Side-chain swaps in a nanobody against DarP

The starting design is a nanobody modelled against a mostly helical face of DarP, the dual-action ribosomal maturation protein from Piscirickettsiaceae. All structures and binding outcomes here are computed predictions, and none comes from an experiment.

Target sequence: MNQEEARAAELISKTQIKREADDLVALGKRIADLSQDQFDGMPLTDDLRQAIVVARKLSKGGAIKRQFKYIGKLLRSTDVEGINQAIERQLDKDRAATARLHMIEQWRDKLVEQGDAALSEFLVNYPQADRQHIRQLQRKANQELEKQKPPAAARKIFQYIKELSVND

Starting nanobody: QWQLVESGGGLVQAGGSLRLSCTASGFIDSILAMGWYRQTAGNEREWVALIYKFMTTRYADSVKGRFTISRDNAKNTVYLQMNSLKPEDTAVYYCTAKNLGYGRNAPEYWGQGTPVTVSS

This is the structural model for those sequences.
């Protein structure tokens, strides 16, 4: 390896070290942005957890920047893969919660649009549901649409399905 | 962020036809129904027709058999084909989209209106 190639390899290595440091600062910020429940469930060492708690309380930009650089330094000596796996579990949980809300929305819309046919299909999937209660809400939801009223009955259908889905 | 743009209104003789269009210029997530209302001077807006998410159509009694609503999802566009027009159909026609969303935020979206005049 000639001197020019050795110098180039050294510069690439320094660039890699800086990128890895910036990635750890970004990871620290991502952990700090979690909800309190998600944060409490993270596999953090005591010193890392305390450092992020401090960062979450800071309101001044300069102090926040210095704190996240410190958090990045602490992350160099922690199980970053364990942390990343815990974050991925939270993302999967969030995706599942979103899919559930979409499913409930689709049932509500189908029930409002398709009347008795949709109700019969719904009851196959939710046999515990109250047929007469839903039928009343279906009729009221369509009246509200025609008369430009707030969609109170459609909201009640959504909430009712949401309650039934919790028991699954 | 939602905008609805109507077109196709104008002056037509009784017995004639017009086709109204309404194009949405935003994301059409969770739209329950789109449709048309109309308003004459001094009166409340009255419902004309609705087309639902899964293509079910509903019409006011006054327009059944004369008006046809349809939807082109690829173009985010709803059409109202108005046939056998009567002077009583003279109004400003408004496009609407009914979005229920998650929870209590269920905004309604309205166009600016397109005037239709049917001369006797």
């Amino acid at each position: 390896m000639n001197q020019e190639e050795a110098r180039a390899a050294e510069l690439i290595s320094k660039t890699q070290i800086k990128r890895e440091a910036d990635d750890l600062v970004a990871l620290g910020k991502r952990i700090a942005d979690l909800s309190q429940d998600q944060f409490d469930g993270m596999p953090l060492t005591d010193d890392l957890r305390q450092a992020i708690v401090v960062a979450r309380k800071l309101s001044k930009g300069g102090a926040i920047k210095r704190q996240f650089k410190y958090i990045g330094k602490l992350l160099r000596s922690t199980d970053v893969e364990g942390i990343n796996q815990a974050i991925e579990r939270q993302l999967d949980k969030d995706r599942a919660a979103t899919a559930r809300l979409h499913m409930i929305e689709q049932w509500r819309d189908k029930l409002v649009e398709q009347g008795d046919a949709a109700l019969s299909e719904f009851l196959v999937n939710y046999p515990q549901a109250d047929r007469q209660h839903i039928r009343q809400l279906q009729r009221k939801a369509n009246q509200e649409l025609e008369k430009q009223k707030p969609p109170a009955a459609a909201r009640k259908i959504f909430q009712y399905i949401k309650e039934l889905s919790v028991n699954d | 962020q939602w905008q609805l743009v109507e077109s196709g209104g104008g002056l037509v003789q009784a017995g004639g036809s017009l086709r109204l269009s309404c194009t949405a210029s935003g994301f059409i997530d969770s739209i329950l129904a789109m449709g048309w209302y109309r308003q004459t001077a001094g009166n409340e807006r009255e419902w004309v027709a609705l087309i639902y998410k899964f293509m079910t159509t509903r019409y006011a009694d006054s327009v059944k058999g004369r008006f046809t609503i349809s939807r082109d999802n690829a173009k985010n566009t709803v059409y109202l084909q108005m046939n056998s027009l009567k002077p009583e159909d003279t109004a400003v026609y408004y496009c609407t989209a009914k979005n229920l969303g998650y929870g209590r935020n269920a905004p309604e979206y309205w166009g600016q209106g397109t005037p239709v005049t049917v001369s006797s």

Residues are numbered sequentially along each chain, not by an antibody scheme. The nanobody's CDR2 loop gathers around target E113, with K53 forming a salt bridge to target D109. In CDR1, L32 rests on target D109, V112 and L145. CDR3 lays L100 and Y102 against a neighbouring patch, while framework residues reach target L145, E146 and Q148. Each trial alters the best design so far, called the reference, and is judged against it.

Trial 1, L32->F/F54->N, is less likely to bind, by the model. In the reference, L32 lies against target V112 and L145, and F54 covers target K110 and E113. The variant has no reliable pose, so crowding at position 32 and lost ring packing at 54 are only possible explanations.

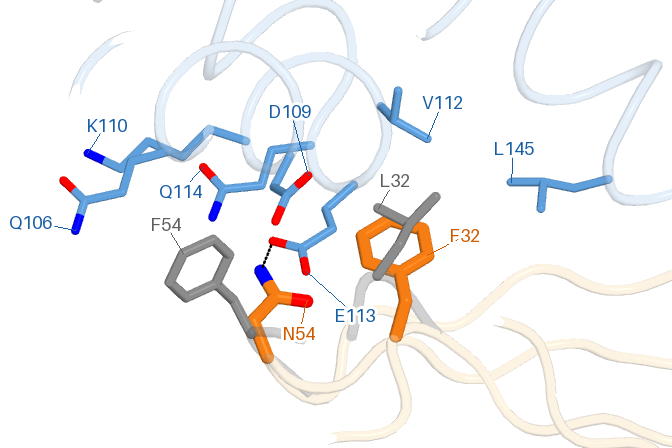
L32->F/F54->N near target D109, E113 and L145, with old side chains gray, new ones orange and target residues blue. These views use one predicted model apiece and draw its polar contacts as dashes; the text follows the consensus of the predictions, so the two can differ.

Trial 2, L32->I/F54->I/G103->D, makes predicted binding far less likely. No dependable pose emerges. Isoleucine keeps both packing sites hydrophobic but branches nearer the backbone, so shape may matter. Adding a charge at G103, which only grazed target R155, could also contribute.

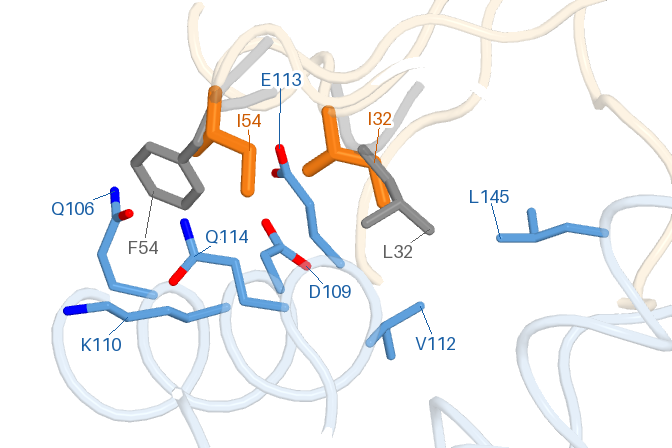
L32->I/F54->I laid onto the reference pose, beside target K110, V112, E113 and L145.

Trial 3, T56->N/R58->S/E108->D, leaves the modelled chance of binding about the same. The pose, however, is different. T56 had hydrogen-bonded to target E113, and R58 to target N142; now N56 bonds to target D33 and the K29 backbone, while S58 and D108 lack lasting partners. The tie therefore says little about the original site, and the reference stays.

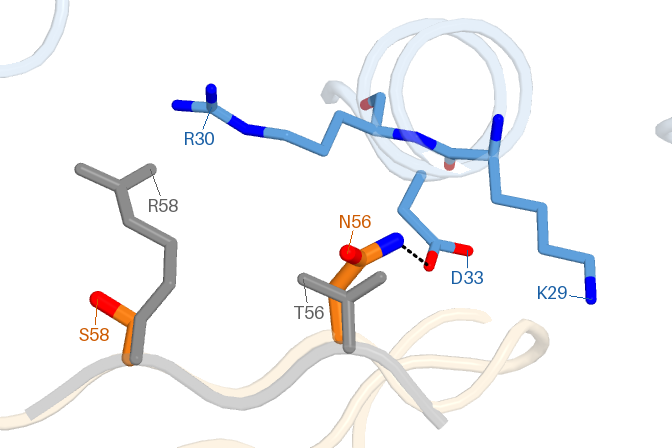
T56->N/R58->S near target K29, R30 and D33, with the old binder laid onto the new pose.

In trial 4, Y52->V lowers the predicted likelihood of binding. Tyrosine had leaned on target E113 and L145 and hydrogen-bonded to target N142. Valine is probably too short to span that space, although the variant's placement is uncertain.

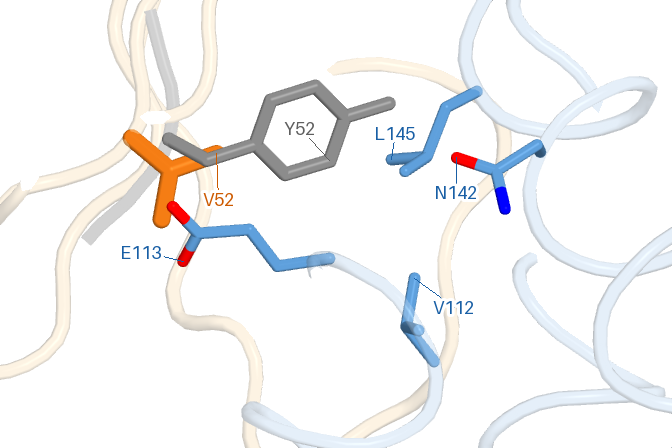
Y52->V laid onto the reference pose, among target V112, E113, N142 and L145.

In trial 5, Y52->F raises the predicted likelihood of binding. Phenylalanine gives up the bond to target N142 but keeps the packing against E113 and L145, and binder R58 gains a hydrogen bond to the target V112 backbone. Together with the valine result, this suggests that the site rewards the ring and does better without the hydroxyl. This variant becomes the reference.

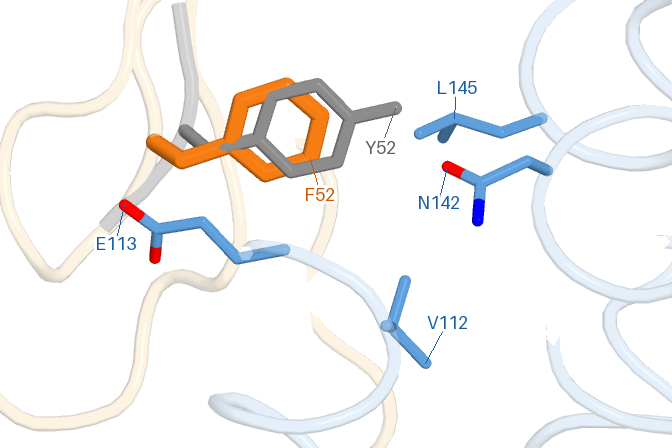
Y52->F among target V112, E113, N142 and L145.

Trial 6, K53->S, is far less likely to bind, by the model. Lysine had supplied the salt bridge to target D109 and a hydrogen bond to target Q106. The variant cannot be placed with confidence, but short, neutral serine presumably replaces neither interaction.

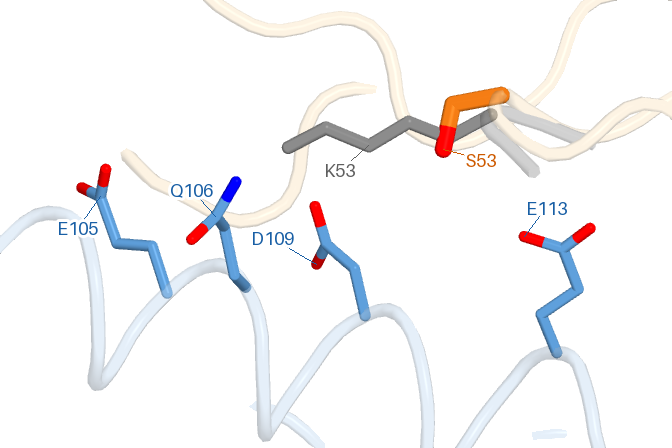
K53->S beside target Q106, D109 and E113.

For trial 7, M55->Q/R58->E, the model rates binding less likely. The M55 backbone had bonded to target E113, and R58 to target N142 and the backbone of V112 and E113. The nanobody now sits differently, with E58 paired to target R30. Glutamate cannot donate hydrogen bonds as arginine does, which may explain the move.

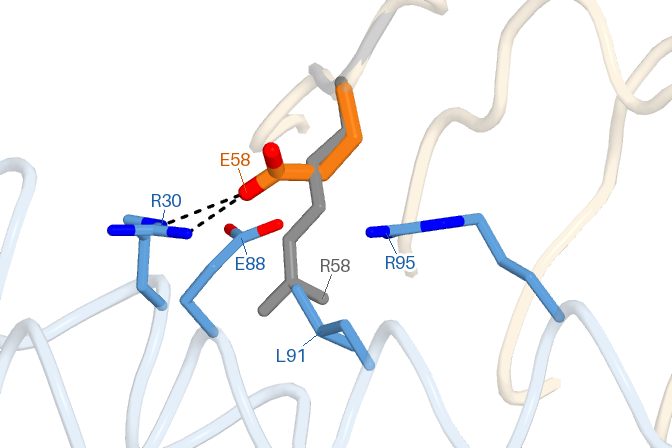
R58->E near target R30 and L91, with the old binder laid onto the new pose.

Trial 8, L100->M/G101->Y/E108->Y, reduces the computed chance of binding. M100 keeps leucine's packing partners, and Y108 adds contacts with target Q148 and K149. However, position 101 loses its backbone bond to target R108, which M100 now makes, and binder R58 lets go of target V112. Glycine may suit this stretch of loop, but the mixed changes single out no cause.

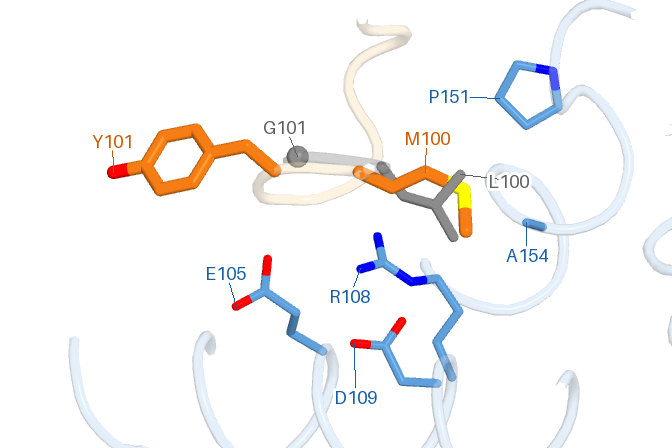
L100->M/G101->Y beside target E105, R108, P151 and A154.

With L32->K/F52->Y in trial 9, predicted binding becomes far less likely. The pose is unresolved. Tyrosine has already ranked below phenylalanine at position 52, and lysine may add a penalty: although L32 touches acidic target D109, hydrophobic V112 and L145 also lie nearby on the target.

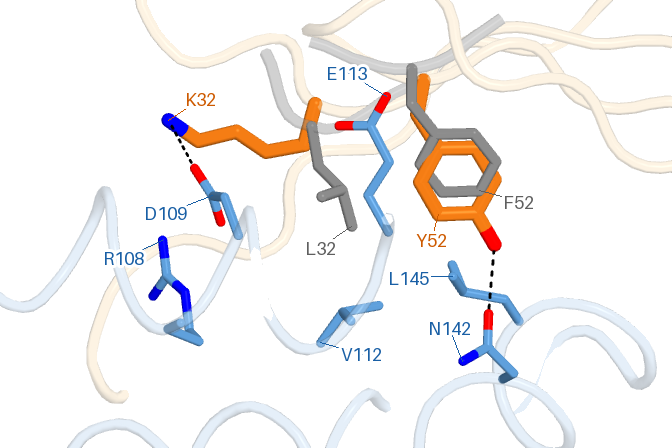
L32->K/F52->Y near target D109, V112, E113 and L145.

Trial 10, L32->N/N105->W/E108->L, is much less likely to bind in the model. It makes a packing leucine polar and replaces an asparagine that hydrogen-bonded to target R155, whereas binder E108 had hardly reached the target. Without a trustworthy pose, the loss cannot be divided among them.

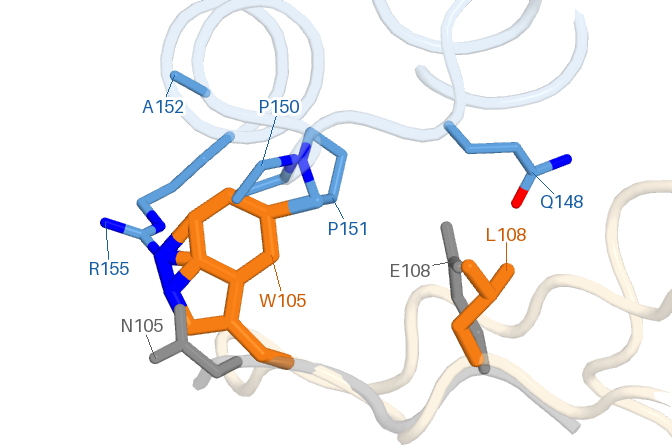
N105->W/E108->L near target Q148, P151 and R155.

Trial 11, I31->M, is about as likely to bind as the reference, by the model. Neither side chain holds a contact with the target, and binder N105 loses its bond to target R155 at no evident cost. The swap is not kept.

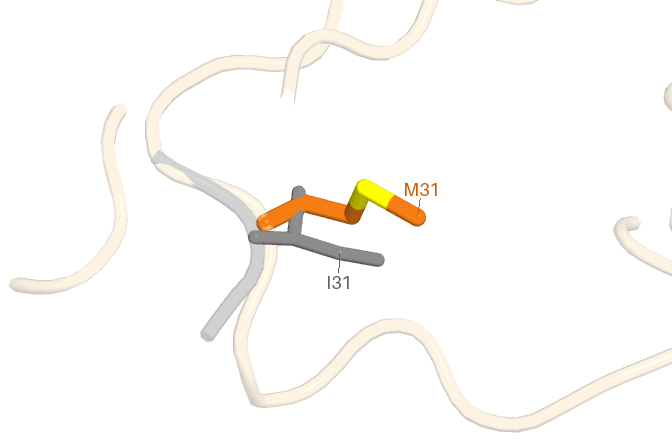
I31->M, with no target residue close enough to be drawn.

In trial 12, F54->T/K98->Y sharply lowers the predicted chance of binding. F54 had spread across target D109, K110 and E113, while K98 lay against target L145 and bonded to Q148. Threonine offers less surface and tyrosine may fit poorly, but there is no reliable pose to confirm either idea.

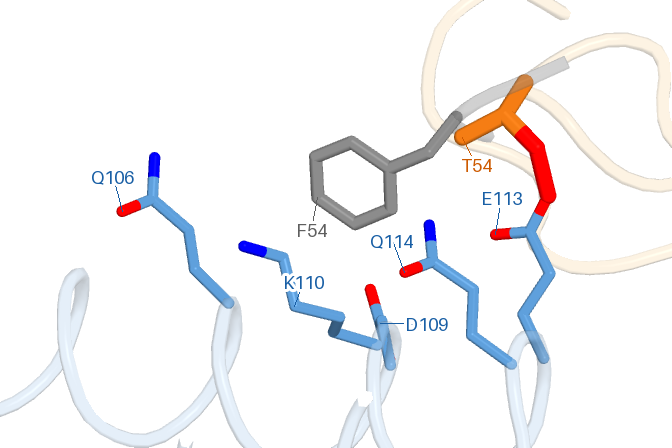
F54->T beside target D109, K110 and E113.

Trial 13, F52->Y/F54->R, comes out less likely to bind in the model. Its placement is uncertain. Arginine might seem a match for target D109 and E113, which F54 had covered, yet any benefit fails to offset the return to tyrosine at position 52.

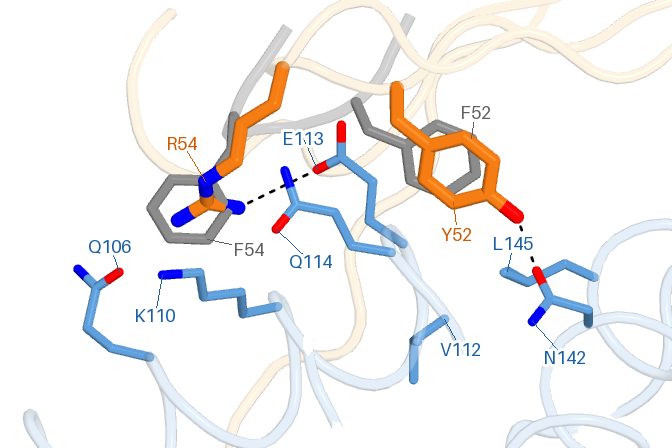
F52->Y/F54->R near target K110, E113, N142 and L145.

Trial 14, I31->M/A33->Y, is more likely to bind, by the model. Y33 reaches target L145, where alanine made no lasting contact, and M31 still has no partner. Because I31->M alone made little difference, the ring against this hydrophobic side chain is the probable source of the gain. It comes despite lost contacts from binder Y37, W47 and R58. Both swaps enter the reference.

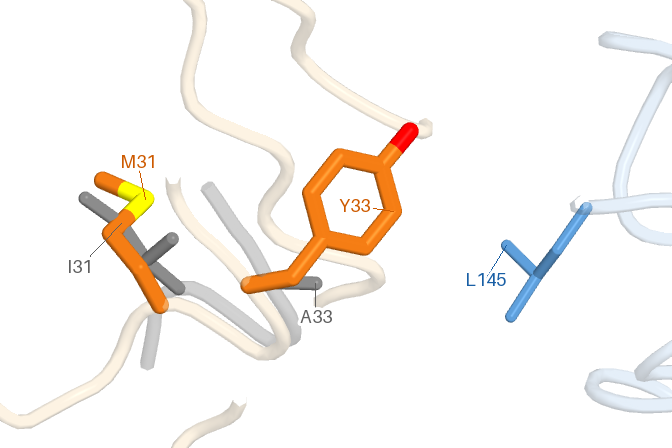
I31->M/A33->Y with target L145.

For trial 15, F54->Y/M55->K/G101->D, the computed likelihood of binding falls steeply. Positions 54 and 55 keep their backbone bonds to target E113, but Y54 no longer covers target D109, and binder K53 loses its bond to target Q106. The backbone bond to target R108 passes from binder position 101 to 100, as in trial 8. This again hints at a preference for glycine, without isolating it.

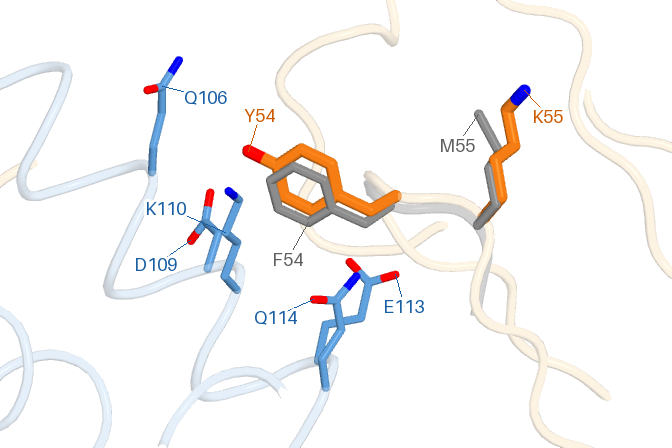
F54->Y/M55->K beside target Q106, D109, K110 and E113.

Trial 16, L100->G, makes binding less likely in the model. Leucine's packing against target R108 and P151 disappears, and the pose shifts. Binder N105 picks up contacts, but G101 loses its backbone bond, and Y37 and K53 lose packing. The leucine thus appears to help seat the wider interface.

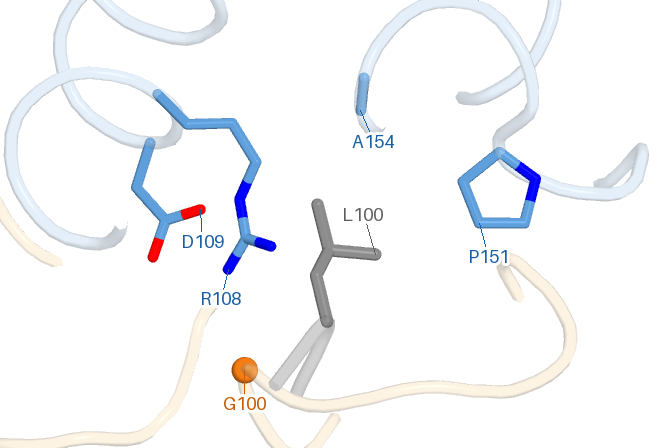
L100->G near target R108, P151 and A154.

With M55->G/R104->Y/P107->V in trial 17, the model finds binding more likely. G55 keeps the backbone bond to target E113, which needs no side chain. Y104 packs against target R155 where R104 had made a backbone bond, and position 107 remains without a lasting contact. Removing a positive charge near the target's arginine may help, as may altered loop flexibility, but the swaps are not tested separately. All three carry forward.

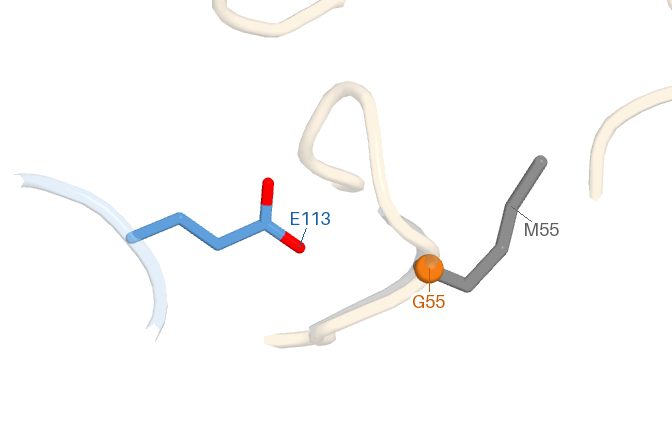
M55->G beside target E113.

Trial 18, T56->S/A106->R, lowers the modelled chance of binding. Serine preserves threonine's contacts with target E113, and R106 rests on target P151, which alanine only brushed. Elsewhere, binder F52 replaces L32 against target L145, and binder Y104 loses its packing on target R155. That loss may matter, though the contacts do not clearly explain the result, and the reference stands.

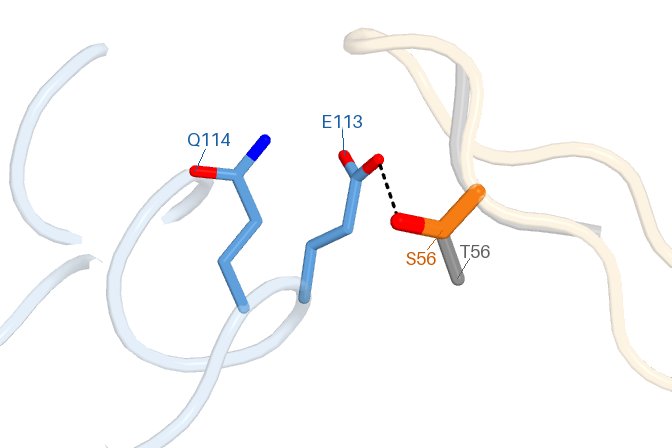
T56->S beside target E113 and Q114.

The best design is therefore the trial 17 variant, carrying I31->M/A33->Y/Y52->F/M55->G/R104->Y/P107->V. By the model it is far more likely to bind than the start, and its interface is predicted with moderate confidence.

Final nanobody: QWQLVESGGGLVQAGGSLRLSCTASGFIDSMLYMGWYRQTAGNEREWVALIFKFGTTRYADSVKGRFTISRDNAKNTVYLQMNSLKPEDTAVYYCTAKNLGYGYNAVEYWGQGTPVTVSS

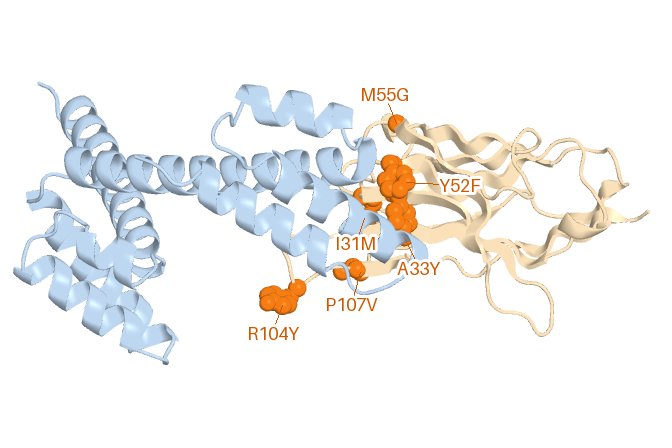
The whole final complex, with the target pale blue, the binder pale orange and side chains that differ from the start as orange spheres.

Against this face of DarP, the predictions favor a CDR2 that offers backbone hydrogen bonds to target E113 from positions 53 to 56, with lysine at 53 for target D109 and phenylalanine at 52. They also favor a hydrophobic side chain at binder position 100, against target R108 and P151, and probably tyrosine at 33, although its contact with target L145 does not persist in the final model. Combined swaps lend weaker support to binder L32, F54, R58, G101 and Y104. Binder Y102 covers target L101, E105 and F158 but is never varied.

The predictions argue against shrinking binder positions 52, 53 or 100 and, less directly, against polar residues at 32, an acid at 58 or a side chain at 101. Although this target surface is rich in charges, much of the favored contact comes from well-fitted nonpolar side chains and backbone hydrogen bonds.